An antibody Fv facing this target, a YlxR domain-containing protein from Nitratifractor, had a mixed chemical problem to solve. The site placed positively charged side chains beside nonpolar ones and exposed backbone, so the binder had to accommodate charge while covering greasy surface.

Target sequence: MPVKKYPIRMCIACRNREPQHTLIRIQFESGQVMPYRGFGRSSYICRSCSQDSKRIKQLSKRFRIQEDVLVKLLKECTTDG

Starting design: VH: QVQLVQSGAEVKKPGSSVKVSCKASGGSSSHHRLSWVRQAPGQGLEWMGWILPFLGTTNYAQKFQGRVIITADESSNTAYMELNSLKSEDTAVYYCAKALRYYDPSRGDYSDIGSAIWGQGTMVTVSS VL: DIVLTQTPLSLPVSLGDQASISCRSSQSLLHSDGINILHWYLQKPGQSPKLLIYKASNRFSGVPDRFSGSGSGTDFTLKISRVEAEDLGVYFCSQDVKVNSVTFGAGTKLELK

Structure prediction before any mutation:
Amino acid sequence: MPVKKYPIRMCIACRNREPQHTLIRIQFESGQVMPYRGFGRSSYICRSCSQDSKRIKQLSKRFRIQEDVLVKLLKECTTDG
Amino acid sequence: QVQLVQSGAEVKKPGSSVKVSCKASGGSSSHHRLSWVRQAPGQGLEWMGWILPFLGTTNYAQKFQGRVIITADESSNTAYMELNSLKSEDTAVYYCAKALRYYDPSRGDYSDIGSAIWGQGTMVTVSS
Amino acid sequence: DIVLTQTPLSLPVSLGDQASISCRSSQSLLHSDGINILHWYLQKPGQSPKLLIYKASNRFSGVPDRFSGSGSGTDFTLKISRVEAEDLGVYFCSQDVKVNSVTFGAGTKLELK
């Protein structure tokens, strides 16, 4: 099997571009944020933004969820197993 | 191994409500979808809705919109399905089912299987 | 809602027979990523459903290789190369292409002649 290339994607918080595999991948369904289910359109958040309290505050308002819930979502999406 | 254990059978009168519980054990993750599906005697499967327990996000089948409430208590790994305004047609076995995530090497990321592990079912009988 | 139509509704067999079950969808289940979001379950008498095949052709953990799934788009097939007594029961196809619209086929009962 050939080694798969990772396309470059933009973090929706800071707009920096990184290879897809270095980003936290999430999905919106009916305006609700959830972990990426493995297909369909997704959004990306870089690791540094996921650890930045100012970015977390901005994202939590944008996603309409509590900051502690967002932190938990992003942590679980990077450590899932 | 993930296991889902549901509350016991219930007998209800028309017009009342029922609340069925589903407790996950065996290393289950609260960020996986948990679905409720029912099966009337001798009939097929009917999806009612799902919840993402850690977010509280729900989606309901149109048929049950307004009658079903799905909730979760993340601290106890327990989800609940409440069905209101019961009718005799609601007599069924009610199942919870949980998604599993797996690594997909062809995509280089995780994916899920929406109803991979099922509870034992809870018989709800609605009779006058 | 996406309607899944299974045929046949009843499939009498002898042990050792090959069995084939069809599931037809009212809308394509093929996602733009090339993935068919169609799953197969077996419900043995008195038991809850158990996952057999996910995403059209992938066998779930512990499922014997005599089970195979195929198809794409709107037409899907589950095959059992040699039916065993433990395979008897009702088979359901299911789709969850959109998270807010999960549907099941009516079922196919695999039973002894």

All structures and outcomes here, including the direction of each binding change, were predicted computationally, and none was confirmed by measurement. The prefixes H: and L: mark the binder's heavy and light chains, each numbered sequentially, and unprefixed residues belong to the target. Each design was built on and compared with the best so far, called the reference.

## Design 1: H:G108K

H:G108, in CDR-H3, had no steady contact with the target. With lysine there, the interface was predicted to bind no differently, and the reference stood. The new side chain lay against Y6, a contact that apparently added little.

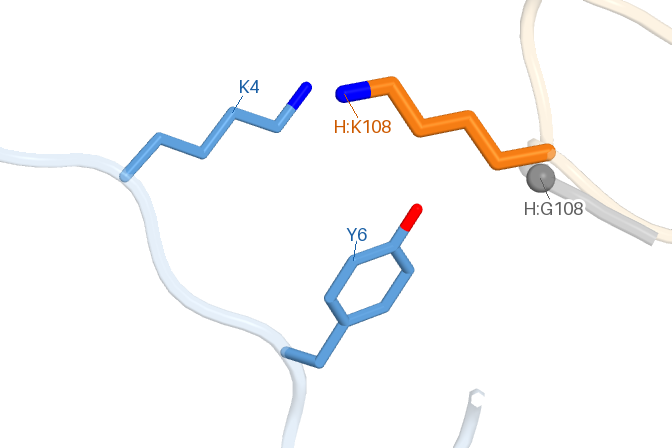
H:G108K is shown near K4 and Y6, with the old side chain in gray, the new one in orange and target residues in blue. The close-ups each come from a single predicted structure, whose polar contacts are dashed; the discussion ignores those that don't recur across predictions.

## Design 2: H:D112E

H:D112, in CDR-H3, packed against R37 and shared a backbone-to-backbone hydrogen bond with it. With glutamate, predicted affinity rose, and this design became the reference. Both contacts survived, and a salt bridge to R37 appeared. The extra methylene probably let the carboxylate reach the arginine's charged tip without moving the backbone.

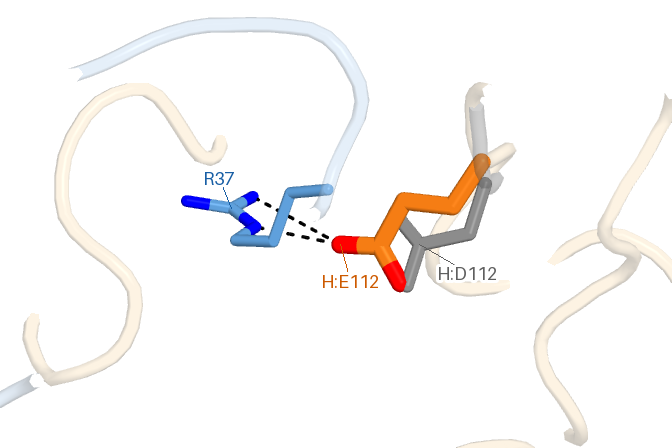
H:D112E is shown with R37.

## Design 3: H:Y110V

H:Y110, in CDR-H3, rested on D80 and G81 and hydrogen-bonded to the D80 backbone. According to the model, valine left binding unaffected, and the change was not kept. It only grazed Y36, G38, D80 and G81, suggesting that the tyrosine's hold on the target's tail was worth little.

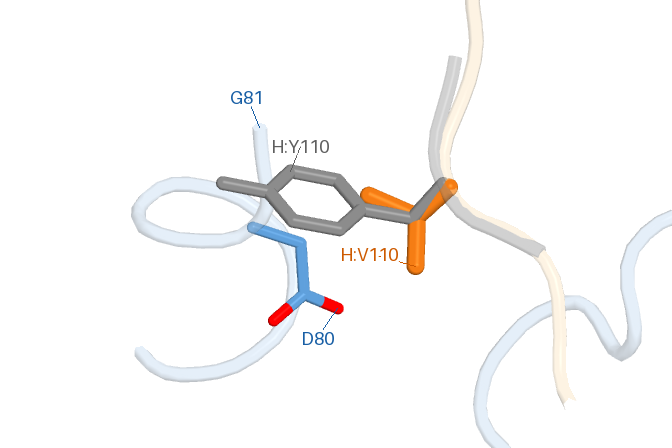
H:Y110V is shown with D80 and G81.

## Design 4: H:L55F

H:L55, in CDR-H2, sat against the helix residues V69 and L73. With phenylalanine, the predicted association was weaker than in the reference, so leucine stayed. The model could not place this variant reliably. One possibility is that a rigid ring fitted the helix surface less well than a branched chain.

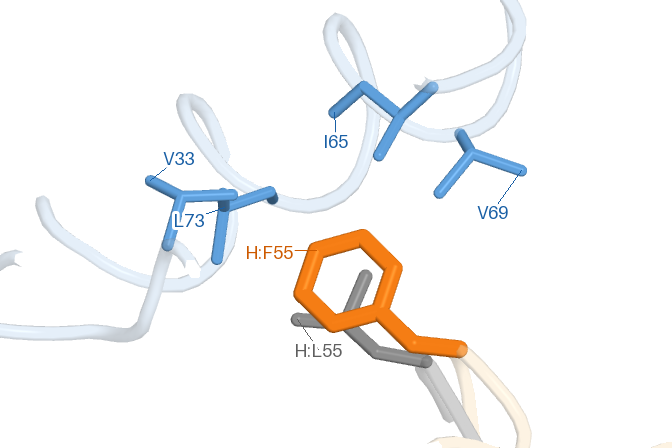
H:L55F is shown with V33, I65, V69 and L73.

## Design 5: H:R33F, H:E112L, L:V97A, L:V99P

H:R33, in CDR-H1, held its positive charge near R37, while H:E112 formed a salt bridge with that residue. In CDR-L3, L:V97 hydrogen-bonded to R37 through its backbone, and L:V99 touched E29 and R37. Modeled together, the four changes appeared to leave binding unaffected, and the set was dropped.

H:F33 and L:P99 both packed on M34 and R37, and the backbone bonds at H:112 and L:97 persisted. However, R37 lost its salt bridges to H:112 and L:D96, and H:R101 let go of Y36. Better packing and relief of repulsion may have offset these losses.

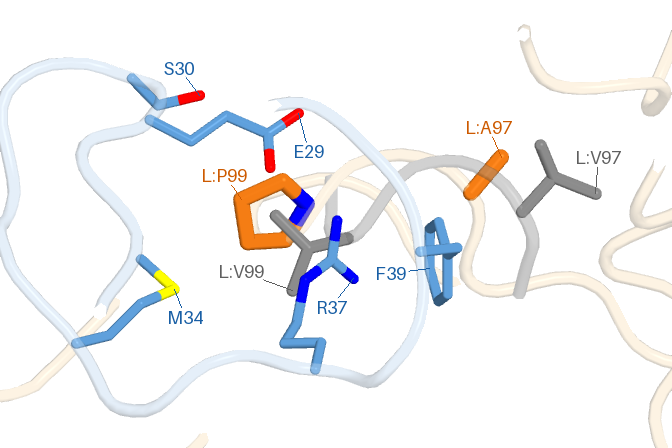
L:V99P and L:V97A are shown with E29, S30, M34, R37 and F39.

## Design 6: L:D96H

L:D96, in CDR-L3, held R37 through a salt bridge and a backbone hydrogen bond. The histidine variant was predicted to bind no differently and was not retained. Histidine kept the backbone bond, added another hydrogen bond and packed against R37, which may have compensated for the missing charge. Elsewhere, H:W50 lost touch with M34.

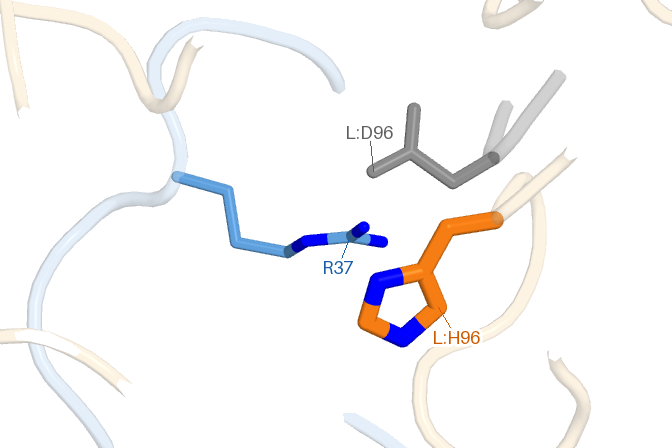
L:D96H is shown with R37.

## Design 7: H:A99K

H:A99, at the base of CDR-H3, made no lasting target contact. With lysine, computed affinity rose, giving a new reference. The lysine made no steady contact either, but H:R107 gained a hydrogen bond to Y36 and packing on F39, and H:S111 settled against G38, while H:W50 left M34. The benefit was probably indirect, perhaps through the shape of the loop.

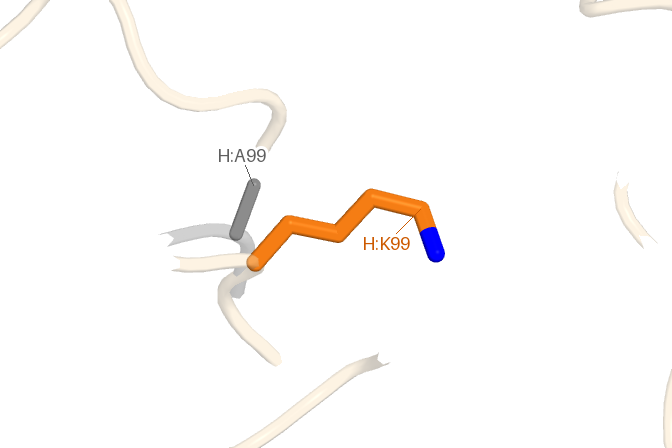
H:A99K is shown, with no target residue close enough to draw.

## Design 8: H:Y110L

In the new reference, H:Y110 lay against G81. According to the model, leucine left binding unchanged, so tyrosine remained. Leucine merely brushed G38, and H:R107 lost its hydrogen bond to Y36. As with valine, the result suggested that this position did not need an aromatic ring.

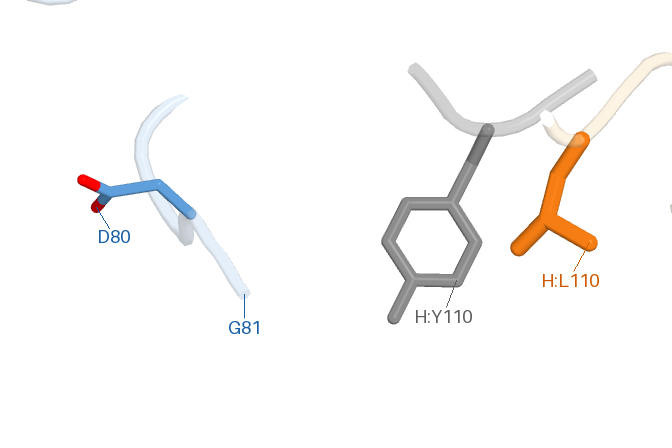
H:Y110L is shown with D80 and G81.

## Design 9: H:R33F, H:D109S

H:R33 still sat near the like-charged R37, and H:D109, in CDR-H3, formed a salt bridge with R25. With both changed, the predicted association was stronger, and the pair entered the reference.

H:F33 packed on M34, while H:S109 hydrogen-bonded to R25 and touched Y36. H:L52 gained contacts with M34 and P35, although CDR-H3 lost some with Y36, G38 and F39, and H:K99 now lay near R37. Trading a repelling charge for nonpolar cover plausibly helped, but neither change was tested alone.

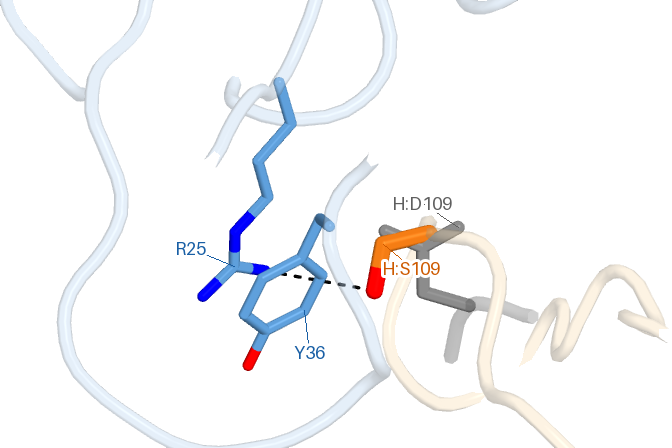
H:D109S is shown with R25 and Y36, with the old binder laid onto the new pose.

## Design 10: H:H31N, H:I113S, L:V97A, L:N100D

H:H31, in CDR-H1, packed on E76 and hydrogen-bonded to it through its backbone, whereas H:I113, in CDR-H3, had no steady target contact. In CDR-L3, L:V97 made its backbone bond to R37, and L:N100 hydrogen-bonded to S30. This modeled combination appeared to leave binding unaffected and was set aside.

The replacements largely reproduced the old contacts, with H:N31 bonding to E76 and L:D100 to S30. Gains elsewhere at R37 and Y36 may have balanced losses at P35, T79 and Y6.

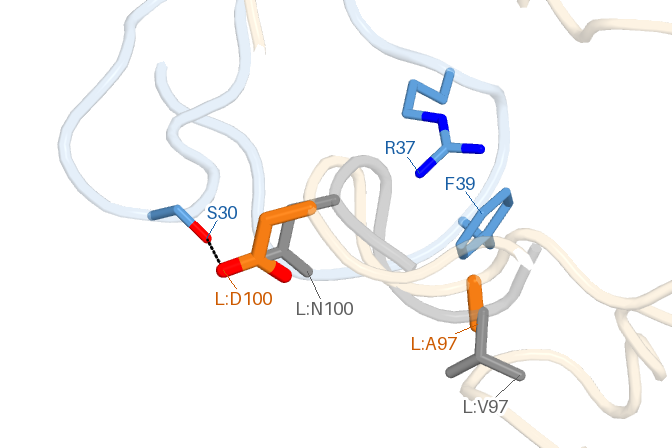
L:V97A and L:N100D are shown with S30, R37 and F39.

## Design 11: H:H31N, H:H32D, L:V97A, L:N100D

H:H31, L:V97 and L:N100 again started in contact with E76, R37 and S30, respectively, while H:H32, in CDR-H1, only grazed P35. This variant was predicted to bind better, and all four changes were carried forward.

H:N31 made only glancing contacts and H:D32 no steady ones. L:A97 kept the backbone bond, and L:D100 added packing on S30. Elsewhere, H:R101 formed a salt bridge with D80, the H:F54 backbone bonded to K72, and H:W50 met Q32, while the same contacts with P35, T79 and Y6 were lost as in design 10. An indirect rearrangement seemed likely, but H:H32D could not be credited alone, since this design also lacked H:I113S.

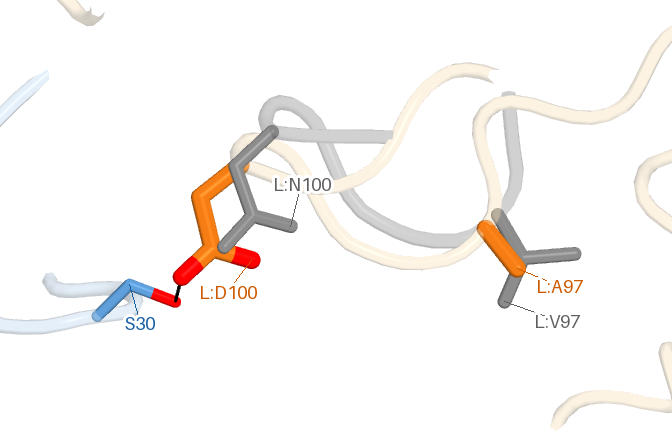
L:V97A and L:N100D are shown with S30.

## Design 12: H:L52E

H:L52, in CDR-H2, packed against M34. With glutamate, predicted affinity fell sharply, and the change was rejected. No dependable pose emerged, so the explanation is an inference: a carboxylate pressed against methionine would give up its water without finding a compensating charge.

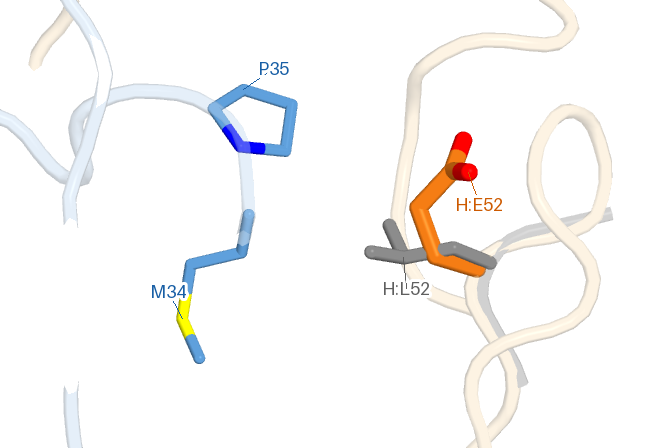
H:L52E is shown with M34 and P35, with the variant laid onto the earlier design's pose.

## Design 13: H:L55F

H:L55 now touched V69, K72 and L73. According to the model, phenylalanine greatly decreased binding, and the reference stood. The ring lay against P35, K72, L73 and E76 instead of V69. Its neighbor H:F54 lost P35 and L73, and H:S109 lost Y36. The two rings seemed to compete for one patch, which might also explain design 4.

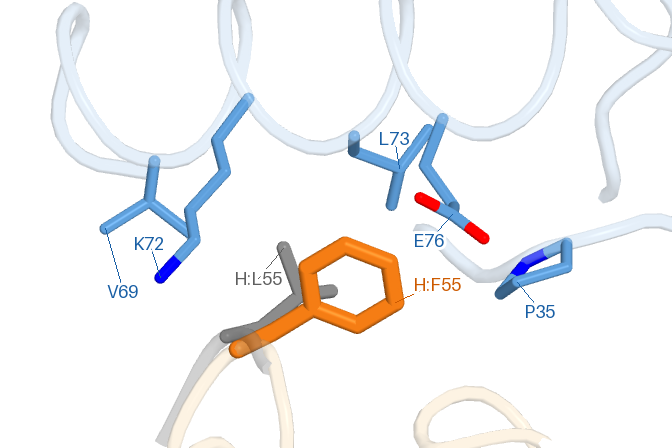
H:L55F is shown with P35, V69, K72, L73 and E76.

## Design 14: H:S28T, L:V102I

Neither H:S28, in CDR-H1, nor L:V102, in CDR-L3, had a steady target contact. With both changed, the predicted association was about as strong as in the reference, and neither was kept. The new residues also stayed clear of the target, which probably explained the lack of effect.

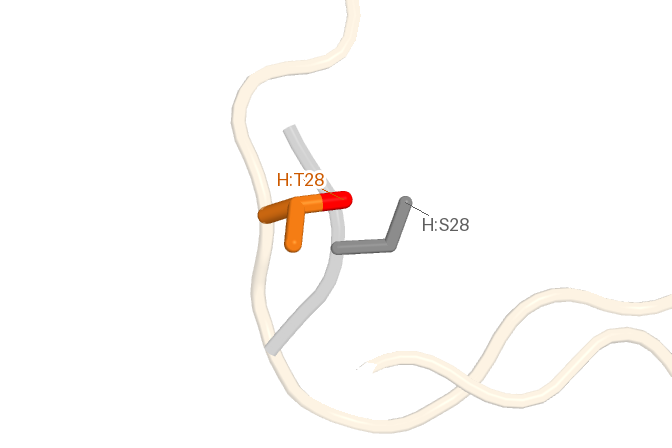
H:S28T is shown, with no target residue close enough to draw.

## Design 15: L:V99I

L:V99 packed on E29, M34 and R37, and its backbone hydrogen-bonded to E29. Isoleucine appeared to leave modeled binding unaffected, so valine remained. All these contacts persisted, although L:H31 lost touch with G40. The added carbon apparently found nothing more to cover.

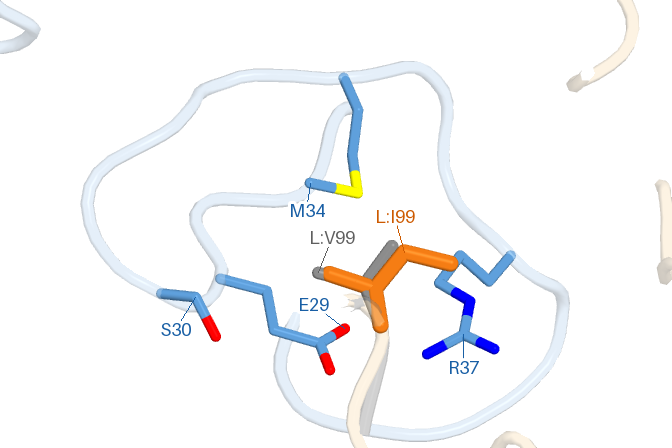
L:V99I is shown with E29, S30, M34 and R37.

## What the target wanted

Design 11 was the best overall, with a confidently modeled interface and far better predicted binding than the start. It carried H:H31N, H:H32D, H:R33F, H:A99K, H:D109S, H:D112E, L:V97A and L:N100D.

Final design: VH: QVQLVQSGAEVKKPGSSVKVSCKASGGSSSNDFLSWVRQAPGQGLEWMGWILPFLGTTNYAQKFQGRVIITADESSNTAYMELNSLKSEDTAVYYCAKKLRYYDPSRGSYSEIGSAIWGQGTMVTVSS VL: DIVLTQTPLSLPVSLGDQASISCRSSQSLLHSDGINILHWYLQKPGQSPKLLIYKASNRFSGVPDRFSGSGSGTDFTLKISRVEAEDLGVYFCSQDAKVDSVTFGAGTKLELK

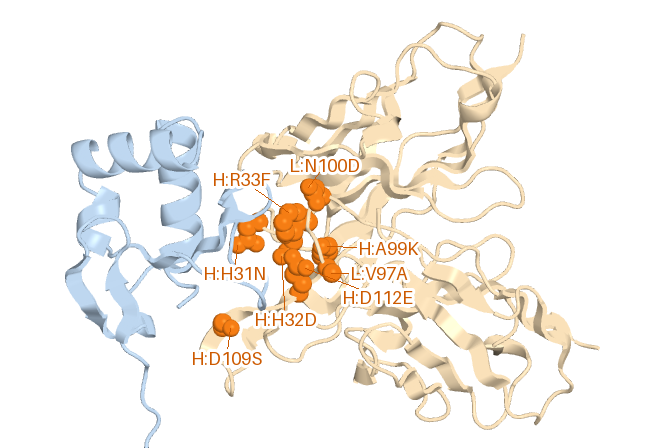
The final complex is shown with the target in pale blue, the binder in pale orange and the side chains that differ from the start as orange spheres.

The predictions favored surrounding R37 with backbone hydrogen bonds from H:112, L:96 and L:97, and preferred glutamate to aspartate at H:112. They also favored nonpolar cover for M34 from H:F33, H:L52 and L:V99, and a ring at H:54 beside a leucine at H:55 against the helix bearing V69, K72 and L73. Around this core, H:E74 paired with K72, H:R101 with D80 and L:D100 with S30, while L:H31 and L:I37 covered F39, though these contacts were not tested singly.

Lysine was favored over alanine at H:99, apparently indirectly, whereas H:108, H:110 and L:96 tolerated the substitutions tried. The changes the predictions argued most clearly against were an acid at H:52, facing M34, and a second aromatic ring at H:55.